# Substitutions in a minibinder against a PPOX class oxidoreductase

The target was a TIGR03618 family F420-dependent PPOX class oxidoreductase from the Terrabacteria group.

Target sequence: MGHEDKLEQSSHGRRSRESGCFTSPPSGEVGGEVAGRRQTLRIPDTAFEVLGSGRLAHIVTLNPDGSPQMSCVWVGVDDGEIVLASLPRNRKVRNIERDPRVILSIETGRKGRNGLDEYLVVAGRGRVVQGGAPEVLQRLAHVYMGPTAKFPPMPNPPPGFVIRIEPQRFSGNGPWND

Starting binder sequence: MSKAEKFQELVEEVFPDAYEVAKNGSDEEREEVIDEIRSFRDDYRENPDLIAQILDDPDEAEEFINFLFDFFEKLNS

Co-folded model of the target and the binder:
Amino acid sequence: MGHEDKLEQSSHGRRSRESGCFTSPPSGEVGGEVAGRRQTLRIPDTAFEVLGSGRLAHIVTLNPDGSPQMSCVWVGVDDGEIVLASLPRNRKVRNIERDPRVILSIETGRKGRNGLDEYLVVAGRGRVVQGGAPEVLQRLAHVYMGPTAKFPPMPNPPPGFVIRIEPQRFSGNGPWND
Amino acid sequence: MSKAEKFQELVEEVFPDAYEVAKNGSDEEREEVIDEIRSFRDDYRENPDLIAQILDDPDEAEEFINFLFDFFEKLNS
Repeated sequence: MGHEDKLEQSSHGRRSRESGCFTSPPSGEVGGEVAGRRQTLRIPDTAFEVLGSGRLAHIVTLNPDGSPQMSCVWVGVDDGEIVLASLPRNRKVRNIERDPRVILSIETGRKGRNGLDEYLVVAGRGRVVQGGAPEVLQRLAHVYMGPTAKFPPMPNPPPGFVIRIEPQRFSGNGPWND
Repeated sequence: MSKAEKFQELVEEVFPDAYEVAKNGSDEEREEVIDEIRSFRDDYRENPDLIAQILDDPDEAEEFINFLFDFFEKLNS
């Protein structure tokens, strides 16, 4: 039996070439390599809610010497990936450019059924996209700072960097694998 | 490298237009930059978590904000 690699779309969420100012990836993007093709792990609805909740996340990236570097980040979800951004090419950006392995955690503020604090852990692979940071940060600022917030505040912010994380494993205390 | 040198490199990267105005701007452009820096400081005071989107090390936040303000205040001298 052959391996089936299915992309799930909602009945109304099909990607198409639209004429608006927002772009979808063009159809006909070059496929990945034959060997090592990975299944994209879907973000569970419960995890999706937490990742869009406006709670601070902690991300761990790997320094050149293999030691961990942890920082607080704002996170969201876009097209099945976890997204965050940085105006400068800071340590987390440089670390991910070199080594895509990341772990992210975020607490929900609730107790789980076992009476312990609920938290989500995502292990995944990050990639850095040059540019687009102001738009991502503004969306995130509406969640983290409030619906009228402006961030970045300067009129011509640098294009910065967007980090996109493809999730590979969900863990932590909560209904992430139910 | 000193902390001041590190912070200056960060200012050059994050606020490149403001940095250029410091070097070559008119008095009006410099006043606008100072107003923007004051607004940024006020935003930080109201929402300190925003600094995590700029700094790797948020315990340096107050030092960086003071550096940023002092750096651009010199534009008026």

All structures and binding outcomes reported here were computed rather than measured.

## 1. D56Y

Binder loop residue D56 lay against target N90 and R91 and hydrogen-bonded to the R91 backbone. The D56Y variant showed a large loss of predicted affinity. It could not be placed reliably on the target, possibly because an aromatic ring could not replace a short carboxylate beside the backbone. The starting design remained the template, the best design so far and the basis for the next step.

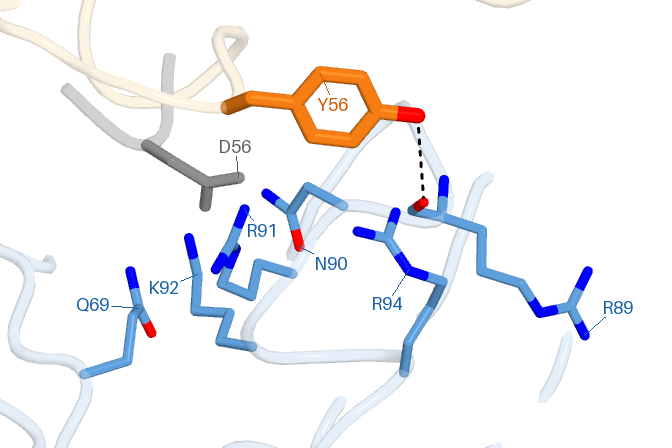
D56Y, with the old side chain in gray, the new one in orange and target residues, including N90, R91 and K92, in blue. Each close-up shows one of several predicted models, with close polar atoms joined by dashes; the text counts only contacts that most of the models share.

## 2. A18Q

A18, in binder helix 2, had no consistent contact with the target. Computed scoring placed A18Q above the template. The glutamine grazed target M154 and P155, suggesting that its length brought this loop within reach. A18Q was carried forward.

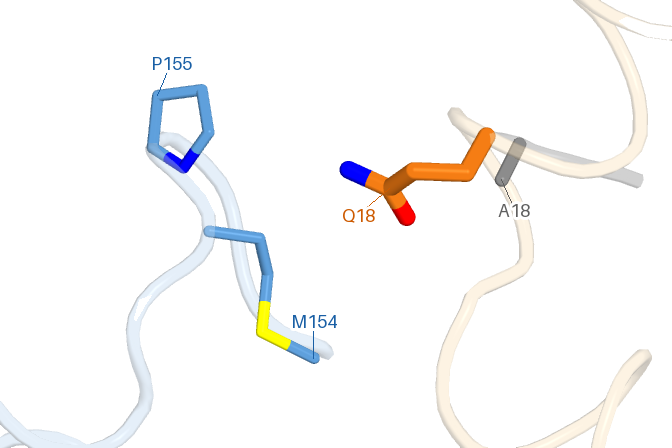
A18Q with target M154 and P155.

## 3. Q18F

Binder Q18, in light contact with target M154 and P155, was replaced by phenylalanine. Q18F was expected to weaken binding and was discarded. The ring found no lasting partner, the binder shifted, and its Q53 lost a backbone-to-backbone hydrogen bond with target L87. A rigid aromatic group probably suited this position less well than a flexible amide.

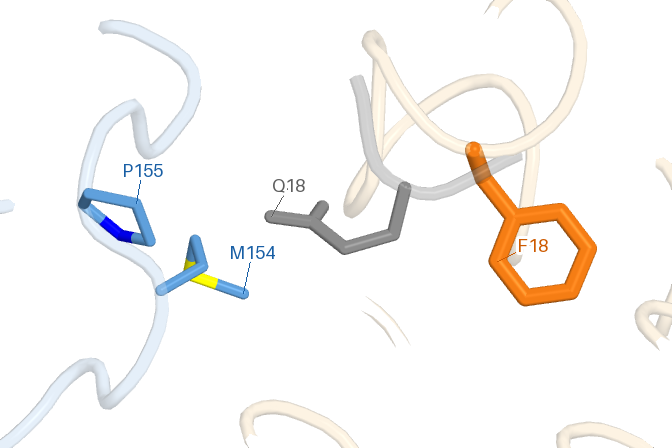
Q18F with target M154 and P155.

## 4. A52N

A52, in binder helix 4, rested against target strand residue C72. The A52N variant gave a gain in predicted affinity and became the template. Asparagine kept the C72 contact, while binder I54 gained one with target L87. The benefit may have come from better seating of helix 4, since position 52 itself acquired no new partner.

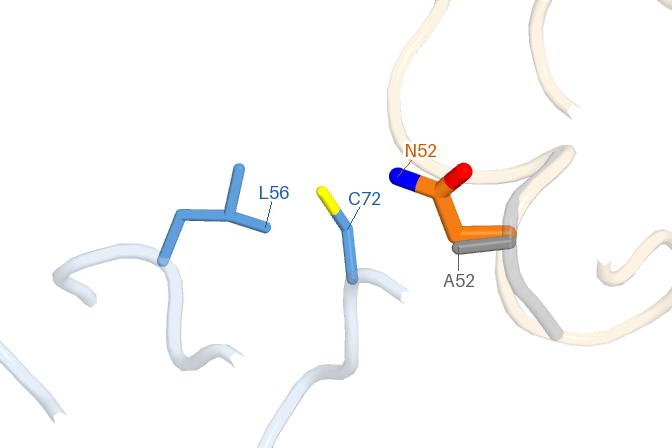
A52N with target L56 and C72.

## 5. Q18V+Q53G+D56S

Binder Q18 touched target M154, and binder D56 engaged target N90 and R91. Q53, in binder helix 4, contacted target W74, L137 and F151 and bonded to the L87 backbone. Q18V+Q53G+D56S was ranked far below the template in predicted binding and was dropped. No dependable bound arrangement emerged. Glycine removed a well-packed side chain and may have loosened the helix, but its effect could not be separated from those of the other substitutions.

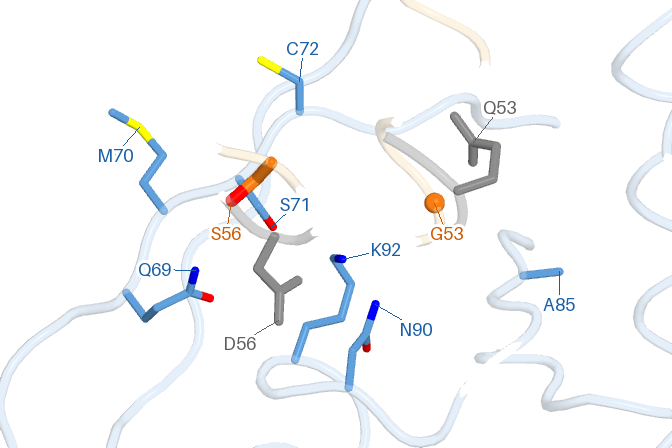
Q53G and D56S, with the variant laid onto the earlier design's pose, near target residues including C72, A85, N90 and K92.

## 6. F15V

F15, in the loop between binder helices 1 and 2, lay against target M154. F15V was predicted to reduce affinity, so phenylalanine stayed. Valine still reached M154, but neighboring binder V14 lost its contact with target L87. The larger ring may have helped hold this hydrophobic patch in place.

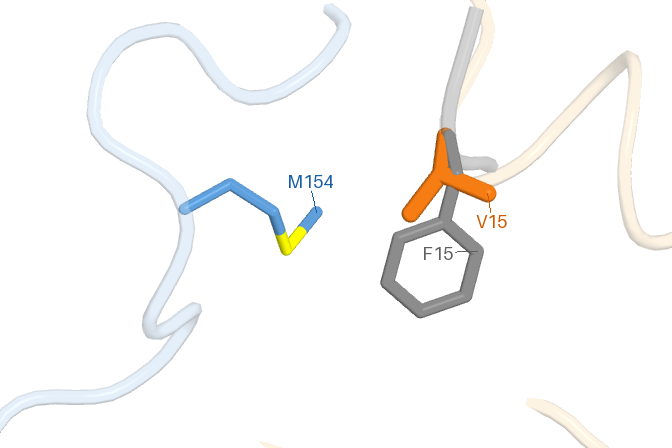
F15V with target M154.

## 7. D56A

This step truncated binder D56, which contacted target N90 and R91 and bonded to the R91 backbone. D56A produced a large drop in predicted affinity and was not kept. Alanine made no stable contact. Binder I54 gained target F151, but binder Q53 lost both target L137 and the backbone bond to L87. The aspartate therefore appeared to help anchor the adjacent helix.

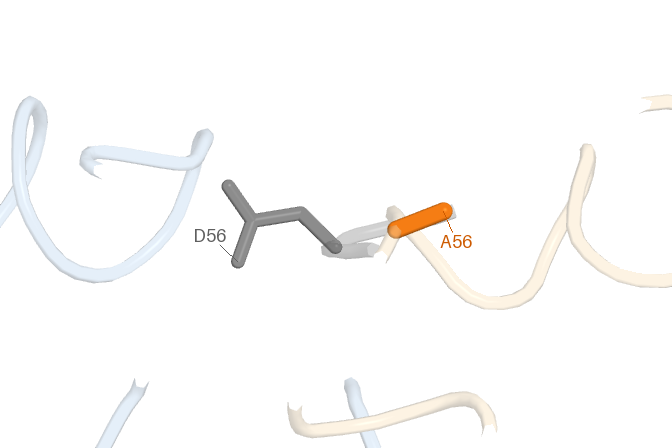
D56A, with the old binder laid onto the new pose and no target residue close enough to be drawn.

## 8. D56Q

Binder D56, bound to the target at N90 and R91, was exchanged for a longer, neutral amide. Modelling placed D56Q far below the template, which was retained. Glutamine did not engage the target, and nearby contacts rearranged. Binder L50 gained target M145, and binder Q53 gained target V73 and a hydrogen bond to the W74 backbone. Binder N47 and N52 lost target M145 and C72, respectively, and the backbone bond to target L87 disappeared. Polarity alone seemed insufficient at this position.

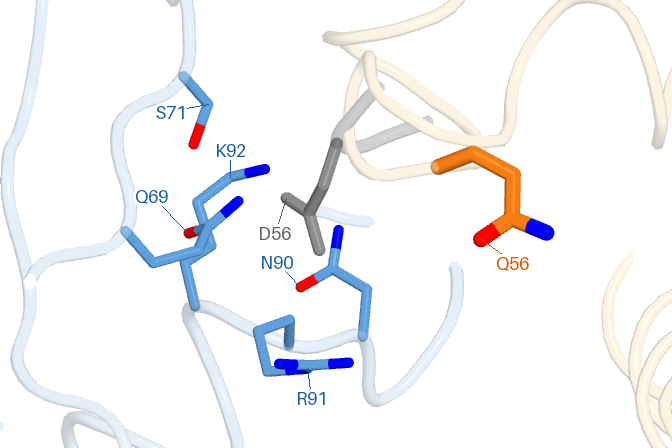
D56Q with target Q69, S71, N90, R91 and K92.

## 9. V14M

V14, in binder helix 1, sat against target L87 and P88. V14M was expected to weaken binding greatly and was rejected. Methionine kept only P88. Binder Q53 and I54 also lost their links to target L87, and binder L50 lost target W74, although Q53 gained a hydrogen bond to the W74 backbone. The longer side chain probably disturbed a close fit around L87 that compact valine allowed.

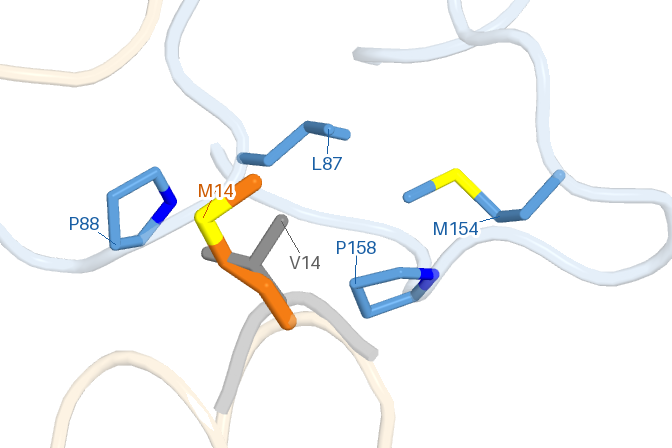
V14M with target L87, P88, M154 and P158.

## 10. E13W

E13, in binder helix 1, touched target P88 and hydrogen-bonded to the R89 backbone. The E13W variant showed a large predicted loss of affinity, leaving the template unchanged. Tryptophan retained P88 and reached target F161 but lacked the hydrogen bond. The added hydrophobic contact apparently did not compensate for removing an acceptor from the target backbone.

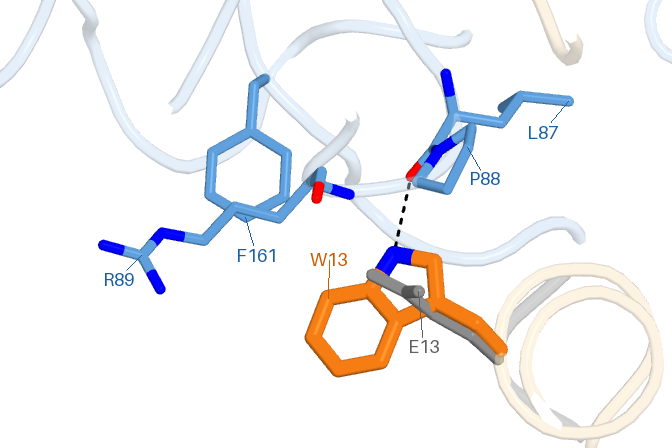
E13W with target L87, P88, R89 and F161.

## 11. D49S

D49, in binder helix 4, only brushed target W74 in the template. Computed scoring put D49S above the template, and it was adopted. Serine hydrogen-bonded to W74, and binder Q53 gained a bond to the W74 backbone while losing target F151. A small, neutral hydroxyl probably suited this largely nonpolar surface better than a carboxylate, which is costly to strip of water.

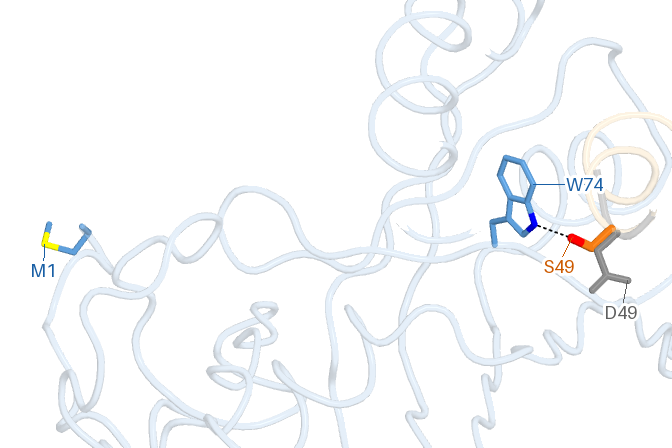
D49S with target M1 and W74.

## 12. D17Y+Q53T+N66D

D17, in binder helix 2, grazed target N156, while N66, in binder helix 5, had no regular target partner. Binder Q53 contacted target W74 and L137 and bonded to the W74 and L87 backbones. D17Y+Q53T+N66D was expected to strengthen binding, and all three substitutions entered the template.

Tyrosine settled against N156. Threonine gave up the W74 hydrogen bond but kept the other interactions and restored contact with target F151, while D66 remained unengaged. Binder F40 also reached F151, and binder Q18 gained contact with target M154 and a hydrogen bond to the P155 backbone. A closer fit along this target loop may explain the gain, although no single substitution could be credited.

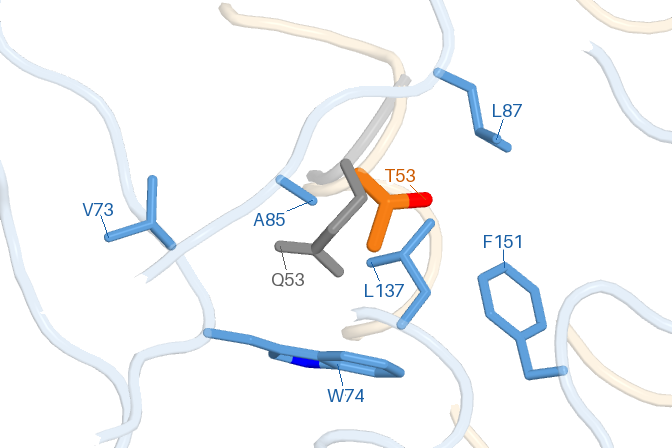
Q53T with target residues including W74, L87, L137 and F151.

## 13. F15L

Binder F15, still against target M154, was changed to leucine. The F15L variant lost substantially in predicted affinity and was set aside. Leucine retained M154, and binder S49 lost a contact with target L56, a modest change that did not explain so large an effect. Together with F15V, the result suggested that the ring's size or shape mattered beyond its hydrophobicity.

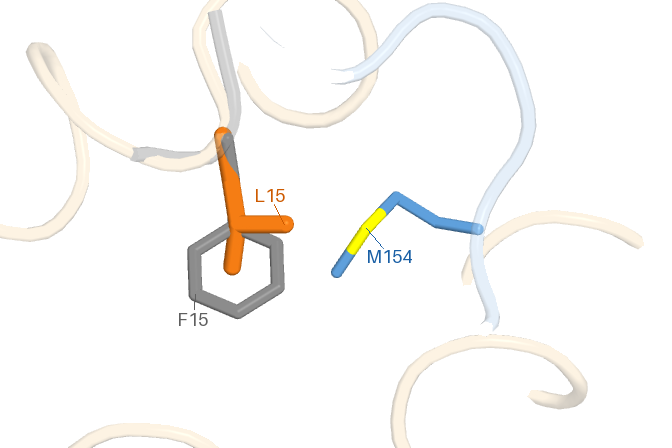
F15L with target M154.

## 14. F15N+E36W+N47V

In the binder, F15, helix 3 residue E36 and loop residue N47 touched target M154, P155 and M145, respectively. The calculation placed F15N+E36W+N47V far below the template, which stayed in use. The variant had no reliably modelled binding position. Removal of the F15 ring was a plausible contributor, given steps 6 and 13, but the effects of the other substitutions were unresolved.

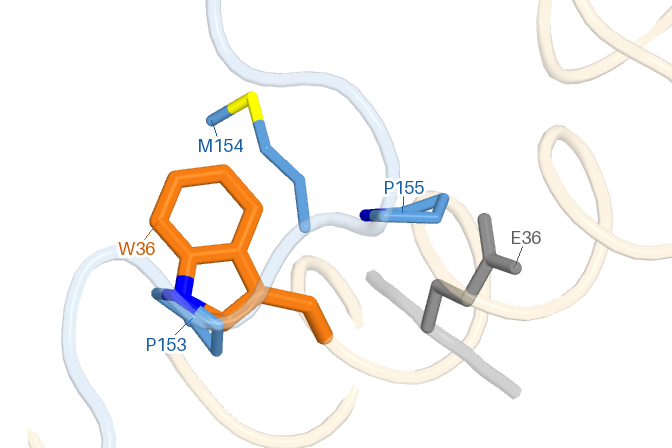
E36W with target P153, M154 and P155.

## 15. Q18A

Binder Q18 now lay against target M154 and hydrogen-bonded to the P155 backbone. Q18A, a return to the starting residue, was predicted to weaken binding, so glutamine was kept. Alanine maintained neither interaction. This agreed with steps 2 and 3 and suggested that the position benefited from both reach and a hydrogen-bonding tip.

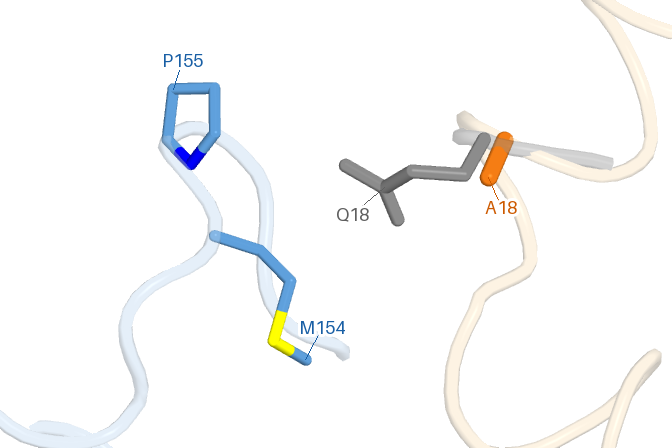
Q18A with target M154 and P155.

## 16. F40Y+T53I+D56E

F40, in binder helix 3, contacted target F151 and P153. Binder T53 touched target W74, L137 and F151 and bonded to the L87 backbone. Binder D56 lay against target N90 and R91, and by now bonded to the R91 and K92 backbones and formed a salt bridge with K92. F40Y+T53I+D56E gave a large decline in predicted affinity and was discarded.

Tyrosine exchanged F151 for target M154, also bonding to its backbone. Isoleucine touched L87 but lost the backbone bond and the W74 contact. Glutamate kept the aspartate's interactions, packed against K92 and hydrogen-bonded to target Q69. Binder S49 and L50 gained target F151 and P153, whereas binder Q18, E36 and N47 lost their packing against target M154, P155 and M145, respectively. The larger side chains may together have displaced more valuable contacts than they created.

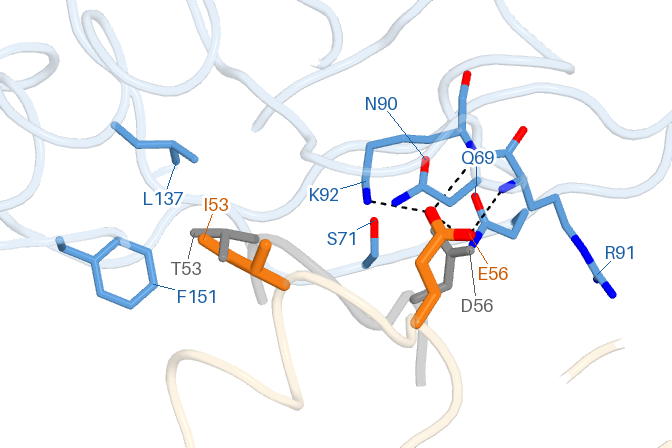
D56E and T53I with target residues including Q69, R91, K92, L137 and F151.

## 17. K6E

K6, in binder helix 1, made no sustained contact with the target. Computed scoring placed K6E about level with the template, and lysine was retained. Glutamate likewise found no partner, which probably explained why the charge reversal was tolerated.

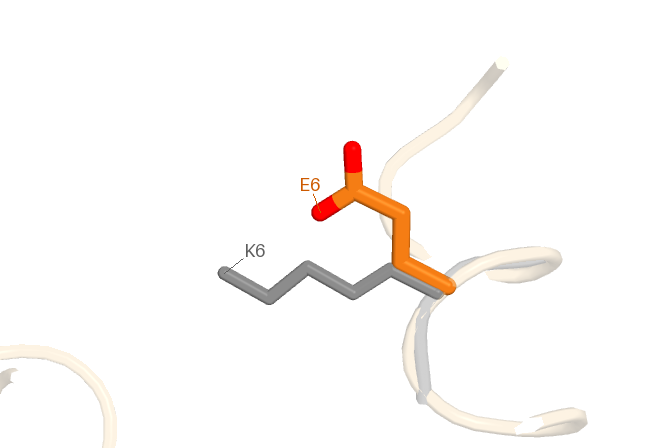
K6E, with no target residue near enough to be drawn.

## 18. S49Y+T53W+D56Q

Binder S49 touched target L56 and hydrogen-bonded to W74. Binder T53 engaged target W74, L87, L137 and F151, and binder D56 held target N90 through K92. S49Y+T53W+D56Q was expected to weaken binding severely and was rejected. No credible complex was obtained. D56Q had been strongly unfavorable alone, and the bulky rings may also have crowded helix 4 against the target.

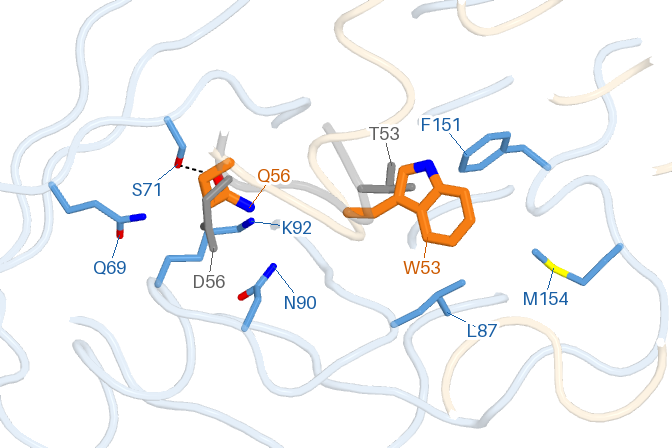
T53W and D56Q with target residues including L87, N90, K92 and F151.

## Final design and target preferences

The best design was the template from step 12, which carried D17Y+A18Q+D49S+A52N+Q53T+N66D. It ranked far above the starting design in predicted binding, and its interface was modelled with confidence.

Final binder sequence: MSKAEKFQELVEEVFPYQYEVAKNGSDEEREEVIDEIRSFRDDYRENPSLINTILDDPDEAEEFIDFLFDFFEKLNS

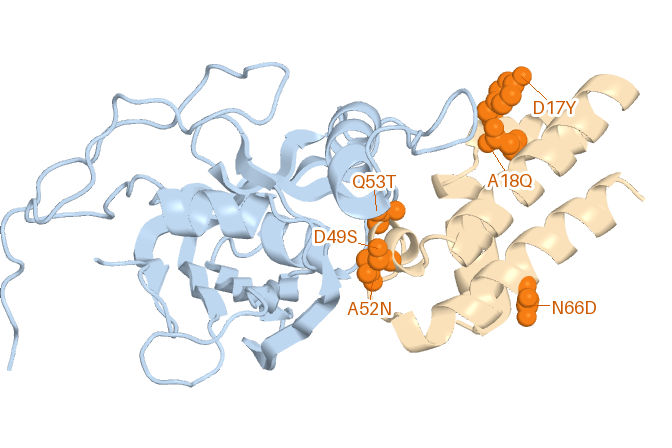
The final complex, with the target in pale blue, the binder in pale orange and side chains that differ from the start as orange spheres.

Along the target loop from L87 to K92, the predictions favored backbone hydrogen bonds and a close fit, supplied by glutamate at binder position 13, compact valine at 14 and aspartate at 56. Every variant that replaced this aspartate fared far worse, although serine and glutamate were tested only in combinations. Against the target surface around C72, W74, L137 and F151, they favored small, neutral side chains beside the binder's hydrophobic L50: serine at 49, asparagine at 52 and, as part of a joint change, threonine at 53. At target M154 to N156, they favored phenylalanine at binder position 15 and glutamine at 18, with tyrosine at 17 supported only by that same joint change.

The predictions argued against smaller side chains at binder position 15, alanine or an aromatic ring at 18, and added bulk at 13, 14 and, less certainly, 53. Variants that lost the backbone bond between binder position 53 and target L87 consistently ranked lower, even when they gained contacts elsewhere.